The site on this DUF4440 domain-containing protein from Rhodothermales poses a mixed chemical problem. Its strands and a short helix present aromatic and aliphatic side chains, while nearby loops carry charged and polar groups. A binder has to cover the greasy surface without leaving those groups stripped of water and short of partners.

Target sequence: MLCAGTAGSAPSLAASPEHGEVKERVAPRDTAEAAVRGAIEALFDGMRAGDASAVREAFHDDARLFTATADSLRSGNIESFAEAVGSPRDQVWDERTYEVTVDIDGPMASAWVPYAFYLGDELSHCGVNAVQLVKGNGQWKILQLVDTRRTECDLPDSVTSPDGE

Starting minibinder, 91 residues: MSLFALYRELLLEIMEREGISPEELKAHQGRIDLIAWQALSDGQLDDPEEVREVLEELAKYPPPDLRSPEEAYELARRAARIAQEQRRRRQ

Backbone model:
């Protein structure tokens, strides 16, 4: 009856690679990126819906809104924007985006959001939204949005109406 | 009344005075609302008296073609320039 129980020599926790690593390699960044993209899209969905409350909710309480031009920086009022979104109208305010990129570092994210703004099916203008977001209480909120605006646009097919106007 | 609503109402009054029908104004309400918000934002207007003064000066110019994004842009930019000029006079 030999005590062969040298179990203490089982550091071979080596790790069942297929068991642990596969599950844990589903990166939180992929889920976080989806949440950041969703927070940005919530703003634009609010605009399409004419939903002033959704617009206000998309922004952090300390958020700032700007338009950058070649000559100046223009500060926007988020409450005035929300009121404008909430005004009843037949022409939907449809901000279509493309080639969106997102970078995330913990509770902060930055996004580069090229866009084309449609009044219903009619192109109005285009540019880029440069967006900064912060996560608080489990939610991503827009802390700053700076846009550019121009009327001469070179847009991919993914944003132009496939049905035409 | 909010600043957006005030700007929008004064802009509509100007367009009606220039002969644009109520039906045409309603058909372009999305663009009119966009012009109003862009003008408030670009001009950084945050006071009803500033809004009234800007719109009084703006009324001296022909109304835009509501189908033209470029003319809508010019209207909002003109309002912003008027606001800047008025602020310079007060400083």
């Amino acid at each position: 009856m030999l005590c062969a129980g040298t179990a203490g020599s089982a550091p071979s926790l080596a790790a069942s690679p297929e068991h642990g690593e596969v599950k844990e390699r589903v990166a939180p960044r992929d889920t976080a990126e989806a949440a950041v993209r969703g927070a940005i899209e919530a703003l634009f969905d609010g605009m399409r819906a004419g939903d002033a409350s959704a617009v206000r909710e998309a922004f952090h309480d300390d958020a700032r809104l700007f338009t950058a031009t070649a000559d100046s920086l223009r500060s926007g009022n988020i409450e005035s924007f929300a009121e404008a979104v909430g005004s009843p109208r037949d022409q939907v305010w449809d901000e279509r985006t493309y080639e969106v990129t997102v970078d995330i570092d913990g509770p902060m994210a930055s996004a580069w959001v090229p866009y084309a703004f449609y009044l219903g099916d009619e192109l109005s203008h285009c540019g880029v939204n440069a967006v900064q977001l912060v996560k608080g209480n489990g939610q991503w909120k827009i802390l700053q949005l700076v846009d550019t605006r121009r009327t001469e646009c070179d847009l991919p097919d993914s944003v132009t109406s496939p049905d035409g106007e | 009344m909010s600043l957006f609503a005030l700007y929008r109402e004064l802009l509509l009054e100007i367009m009606e005075r220039e002969g644009i029908s109520p039906e045409e104004l309603k058909a372009h309400q999305g663009r009119i609302d966009l012009i109003a918000w862009q003008a408030l934002s670009d001009g950084q207007l945050d006071d009803p008296e500033e809004v009234r003064e800007v719109l009084e000066e703006l009324a001296k110019y022909p109304p835009p073609d509501l189908r033209s994004p470029e003319e809508a842009y010019e209207l909002a930019r003109r309002a912003a320039r008027i606001a800047q000029e008025q602020r310079r006079r007060r400083q």

All structures and binding outcomes here are computed, not measured. Replacements are always in the binder, and each trial builds on and is compared with the reference, the best design so far.

Trial 1 makes Ala27Lys in helix 2, where alanine grazes target Gln91. The variant is predicted to bind about as strongly as the reference, which stays. Lysine also only brushes Gln91, suggesting a peripheral position.

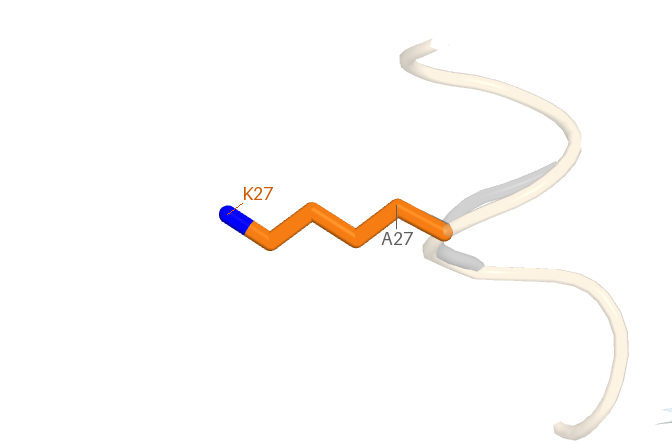
Ala27Lys, with the old side chain gray and the new one orange; target residues, blue in these close-ups, are too distant to appear here. Only one of the repeated predictions is pictured each time, with dashes for its possible hydrogen bonds; the discussion ignores those that don't recur across predictions.

Trial 2 combines Trp37Met + Gln44Tyr + Glu70Thr. Trp37 rests against target Leu65, Ser80 and Phe81, Gln44 hydrogen-bonds to the target's Ser75 backbone, and Glu70 touches target Thr151. Predicted affinity turns out far lower. Met37 shifts toward target Ala84 and Trp93, Tyr44 loses the backbone bond, and Thr70 hydrogen-bonds to Thr151. Binder Asp33 also loses its salt bridge to target Arg89. Removing the broad indole may unsettle helix 2, but no replacement is isolated.

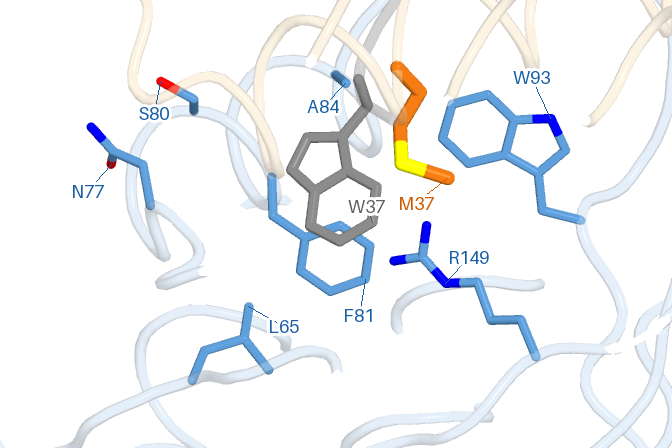
Trp37Met among target Leu65, Ser80, Phe81, Ala84 and Trp93.

Trial 3 makes Asp33Phe + Pro69Ile. Asp33 pairs with target Arg89, and Pro69 in helix 4 touches target Ser124. The prediction amounts to a large setback. The variant cannot be placed reliably, so its contacts are unknown; losing the charge pair is a plausible cause.

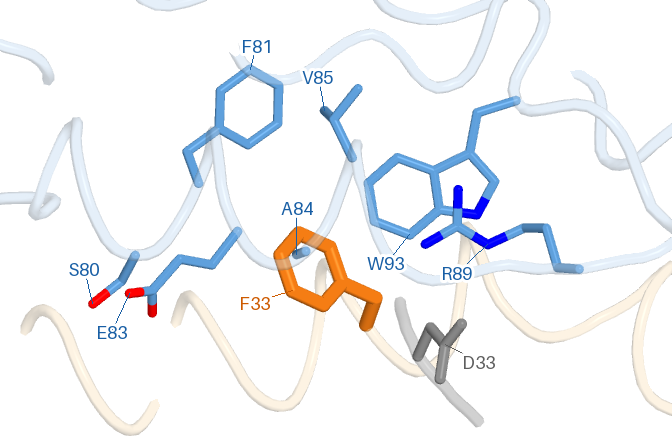
Asp33Phe laid onto the earlier design's pose, near target Phe81, Arg89 and Trp93.

Trial 4 makes Lys26Arg + Tyr73Arg. Lys26 forms a salt bridge with target Asp90, while Tyr73 in helix 4 lies against target His125, Arg149 and Thr151. The model expects binding to roughly hold, and the reference stays. Arg26 finds no lasting partner, but Arg73 hydrogen-bonds to the target's Ser124 backbone and binder Arg8 to target Ser87, perhaps offsetting the losses.

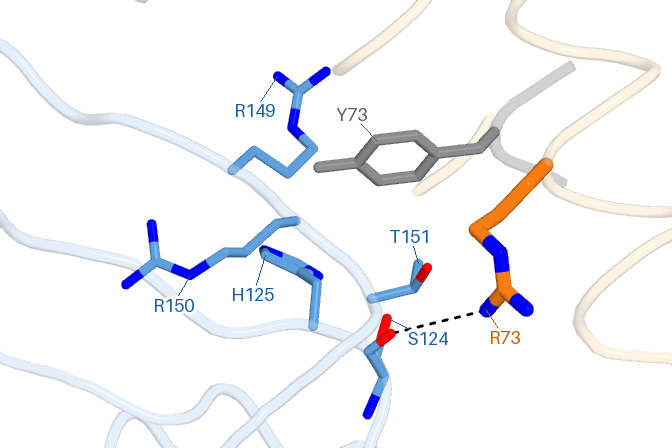
Tyr73Arg beside target Ser124, His125, Arg149 and Thr151.

Trial 5 makes Arg8Lys + Asp33Tyr, changing a helix 1 residue that skims target Ser87 and the partner of target Arg89. Predicted binding deteriorates sharply. Lys8 has no stable contact. Tyr33 lies against target Ser87, Arg89 and Trp93 and bonds to the Pro88 backbone, while binder Gln44 loses its backbone bond. The added packing apparently cannot make up for the lost polar interactions.

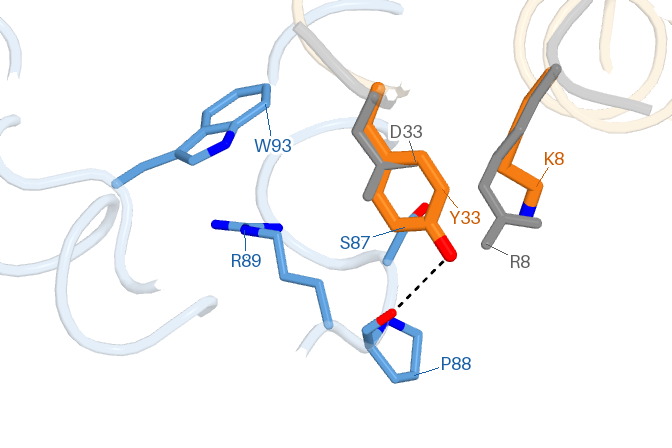
Asp33Tyr + Arg8Lys with target Ser87, Pro88, Arg89 and Trp93.

Trial 6 makes Ala80Arg in helix 4, where alanine just reaches target Arg74. The modelled association is weaker than in the reference. The new arginine presses against Arg74, and repulsion probably outweighs the contacts gained by binder Ser41 and Asp42.

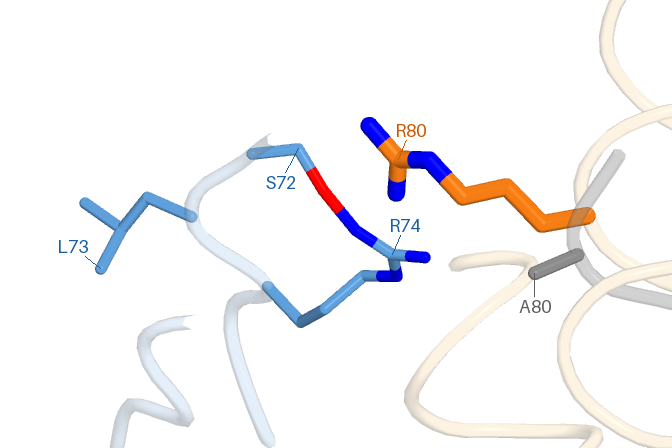
Ala80Arg near target Ser72, Leu73 and Arg74.

Trial 7 combines Phe4Trp + Asp33Tyr + Ala80Lys. Phe4 in helix 1 covers target Ala84 and Ser87; the other two face target Arg89 and Arg74, respectively. Computed affinity comes out far lower. No dependable binding geometry emerges. The lost acid and the added positive charge are both suspects, so Trp4 cannot be judged separately.

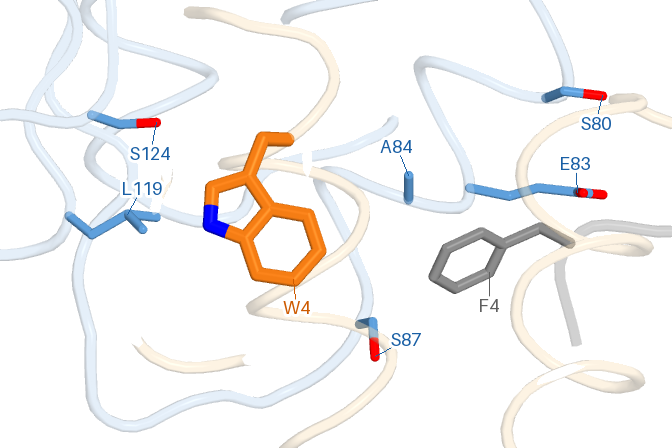
Phe4Trp laid onto the earlier design's pose, near target Glu83, Ala84 and Ser87.

Trial 8 makes Arg31Gln in helix 2, where arginine touches target Leu119 and forms a salt bridge with target Glu122. The result is a predicted improvement, and the variant becomes the reference. Gln31 keeps the Leu119 contact, and its backbone hydrogen-bonds to target Gln91. The shorter, neutral side chain may let the helix seat better, outweighing the lost salt bridge.

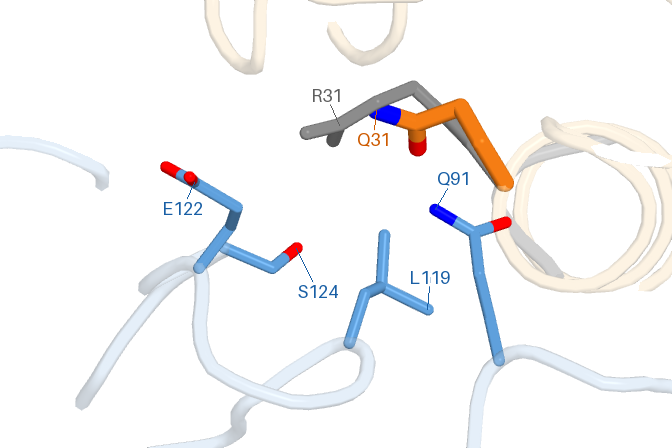
Arg31Gln with target Gln91, Leu119, Glu122 and Ser124.

Trial 9 makes Glu70Asp in helix 4, where glutamate now only grazes target Thr151. The model expects binding to fall steeply. Asp70 gains a hydrogen bond to Thr151, so the contacts do not explain the drop.

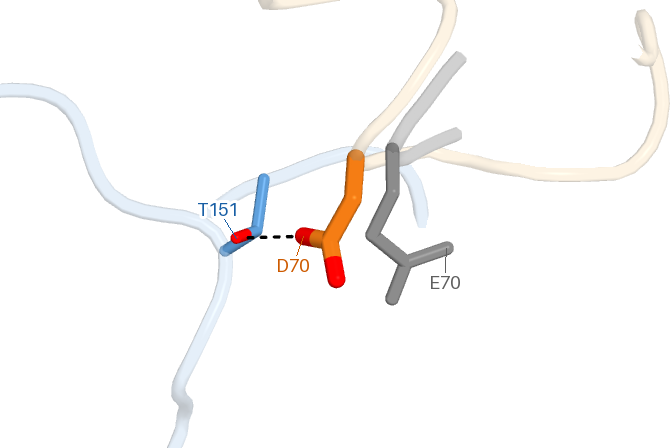
Glu70Asp beside target Thr151.

Trial 10 makes Gly30Asn + Trp37Tyr in helix 2. The Gly30 backbone bonds to target Gln91 and Trp93, and Trp37 sits against target Leu65, Gly76, Ser80 and Phe81. Modelled binding worsens greatly against the reference. With no reliable placement, the cause is uncertain: asparagine may crowd a close approach, or tyrosine may underfill the tryptophan's space.

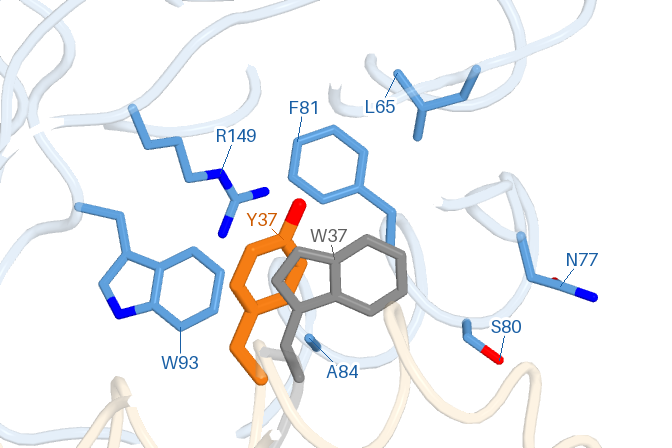
Trp37Tyr among target Leu65, Ser80, Phe81 and Trp93.

Trial 11 makes Asp33Lys. In this reference, the aspartate pairs with target Arg89, bonds to target Ser87 and touches target Trp93. The variant is predicted to bind far more weakly. Its contacts cannot be assigned, but reversing the charge beside Arg89 likely turns attraction into repulsion. This single replacement supports the suspicion that position 33 needs its acid.

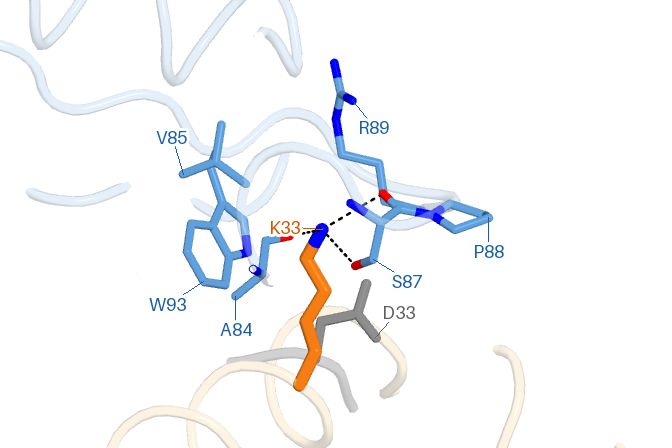
Asp33Lys near target Ser87, Arg89 and Trp93.

Trial 12 makes Gln38Met + Ser41Gln in helix 2. Gln38 leans on target Arg149, and Ser41 skims the target strand from Arg74 to Gly76. Predicted affinity is essentially unchanged, and the reference stays. Met38 keeps the Arg149 contact, while Gln41 bonds to target Thr67, Arg149 and the Arg74 backbone. Binder Leu34 loses touch with target Leu119. The new bonds may only repay that loss and the cost of shedding water.

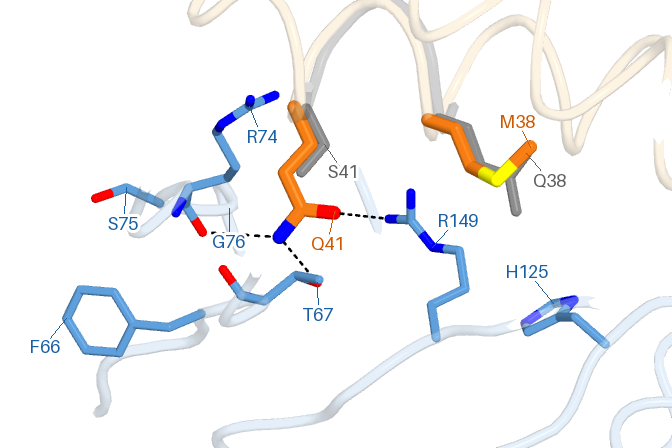
Ser41Gln + Gln38Met with target Thr67, Arg74, His125 and Arg149.

Trial 13 makes Gln38Met + Tyr73Leu. Both old residues touch target Arg149, and the tyrosine also meets target Thr151. In sum, the model predicts an improvement, and both replacements enter the reference. Met38 now spans target His125 and Arg149, and binder Leu73 also rests on His125. The two nonpolar side chains may cover this patch better together, though neither is tested alone.

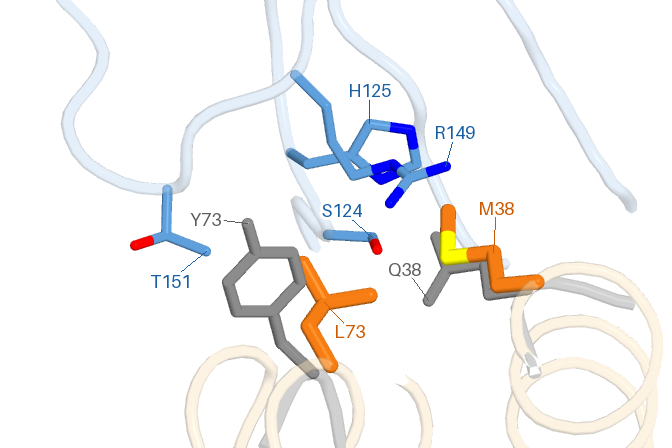
Tyr73Leu + Gln38Met beside target Ser124, His125, Arg149 and Thr151.

Trial 14 combines Ala27Lys + Gly30Ala + Gln44Glu. Ala27 grazes target Gln91, the Gly30 backbone bonds to target Gln91 and Trp93, and the loop residue Gln44 bonds to the target's Ser75 backbone. The model expects binding to rise, and all three are carried forward. Lys27 stays peripheral. Ala30 keeps the Trp93 bond and nestles against target Gln91 and Leu119, while Glu44 keeps its bond and lies against target Arg74 and Ser75. Hydrogen bonds to target Glu83, Ser87 and Gln91 disappear. A snug methyl group and an acid near Arg74 could each outweigh those losses, but their shares are unresolved.

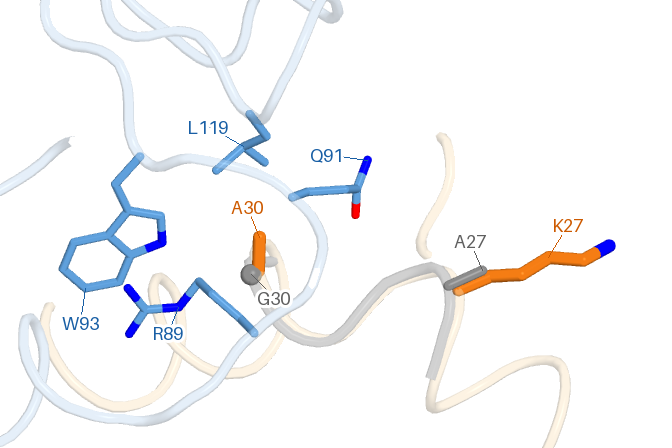
Gly30Ala + Ala27Lys with target Arg89, Gln91, Trp93 and Leu119.

Trial 15 makes Gln31Ser + Leu34Tyr. Gln31 touches target Leu119, and Leu34 fits among target Trp93, Phe117 and His125. Predicted binding deteriorates severely. No trustworthy arrangement is found. Tyrosine may be too bulky for this aromatic cluster, although serine could also contribute.

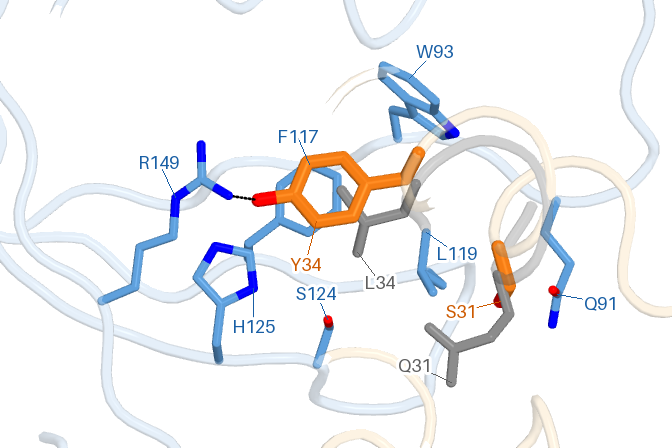
Leu34Tyr + Gln31Ser near target Trp93, Phe117, Leu119 and His125.

Trial 16 makes Leu73Asp, where the binder's leucine contacts target His125 and Arg149. The modelled interaction is about as strong as in the reference, which is kept. Asp73 forms a salt bridge with Arg149, while binder Met38 loses contact with His125, suggesting an even trade of packing for charge pairing.

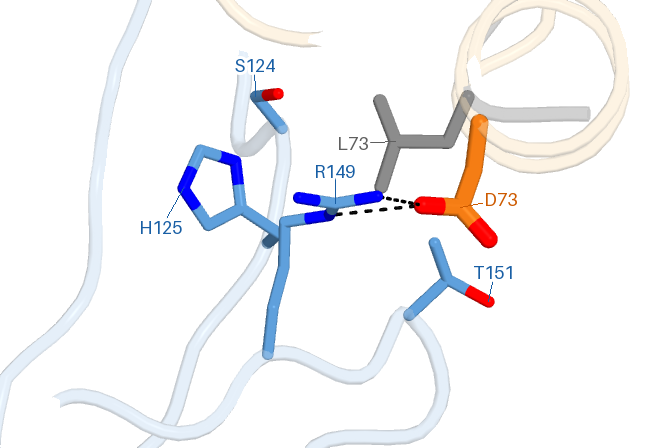
Leu73Asp beside target Ser124, His125, Arg149 and Thr151.

The best design overall comes from trial 14 and is predicted to bind far better than the start. It carries Ala27Lys + Gly30Ala + Arg31Gln + Gln38Met + Gln44Glu + Tyr73Leu.

Final sequence: MSLFALYRELLLEIMEREGISPEELKKHQAQIDLIAWMALSDGELDDPEEVREVLEELAKYPPPDLRSPEEALELARRAARIAQEQRRRRQ

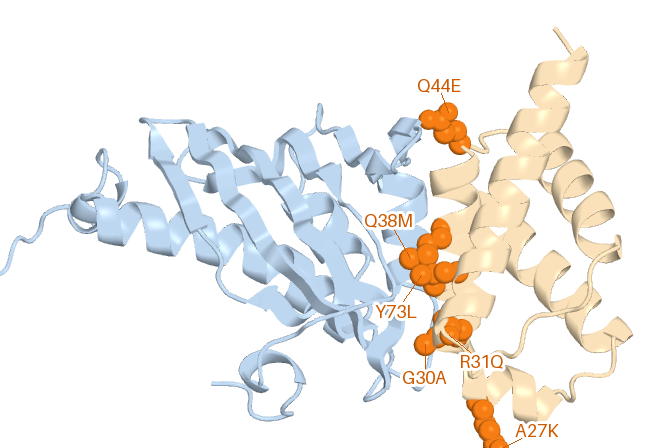
The final complex, with the target pale blue, the binder pale orange and the side chains that differ from the start as orange spheres.

The predictions favor an interface carried by binder helix 2: an acid at 33 facing target Arg89, leucine at 34 among target Trp93, Phe117 and His125, and tryptophan at 37 over target Leu65 and Phe81. The evidence is firmest for Asp33, since positions 34 and 37 change only alongside others. Around this core, they favor a small residue at 30, glutamine over arginine at 31, and methionine at 38 together with leucine or aspartate at 73. Binder Asp42 and Glu44 supply acids near target Arg149 and Arg74.

The predictions argue against removing the acid at 33, adding positive charge at binder position 80, shortening Glu70 to aspartate and, less certainly, enlarging Leu34 or shrinking Trp37. An extra hydrogen bond or salt bridge does not by itself promise stronger predicted binding at this site.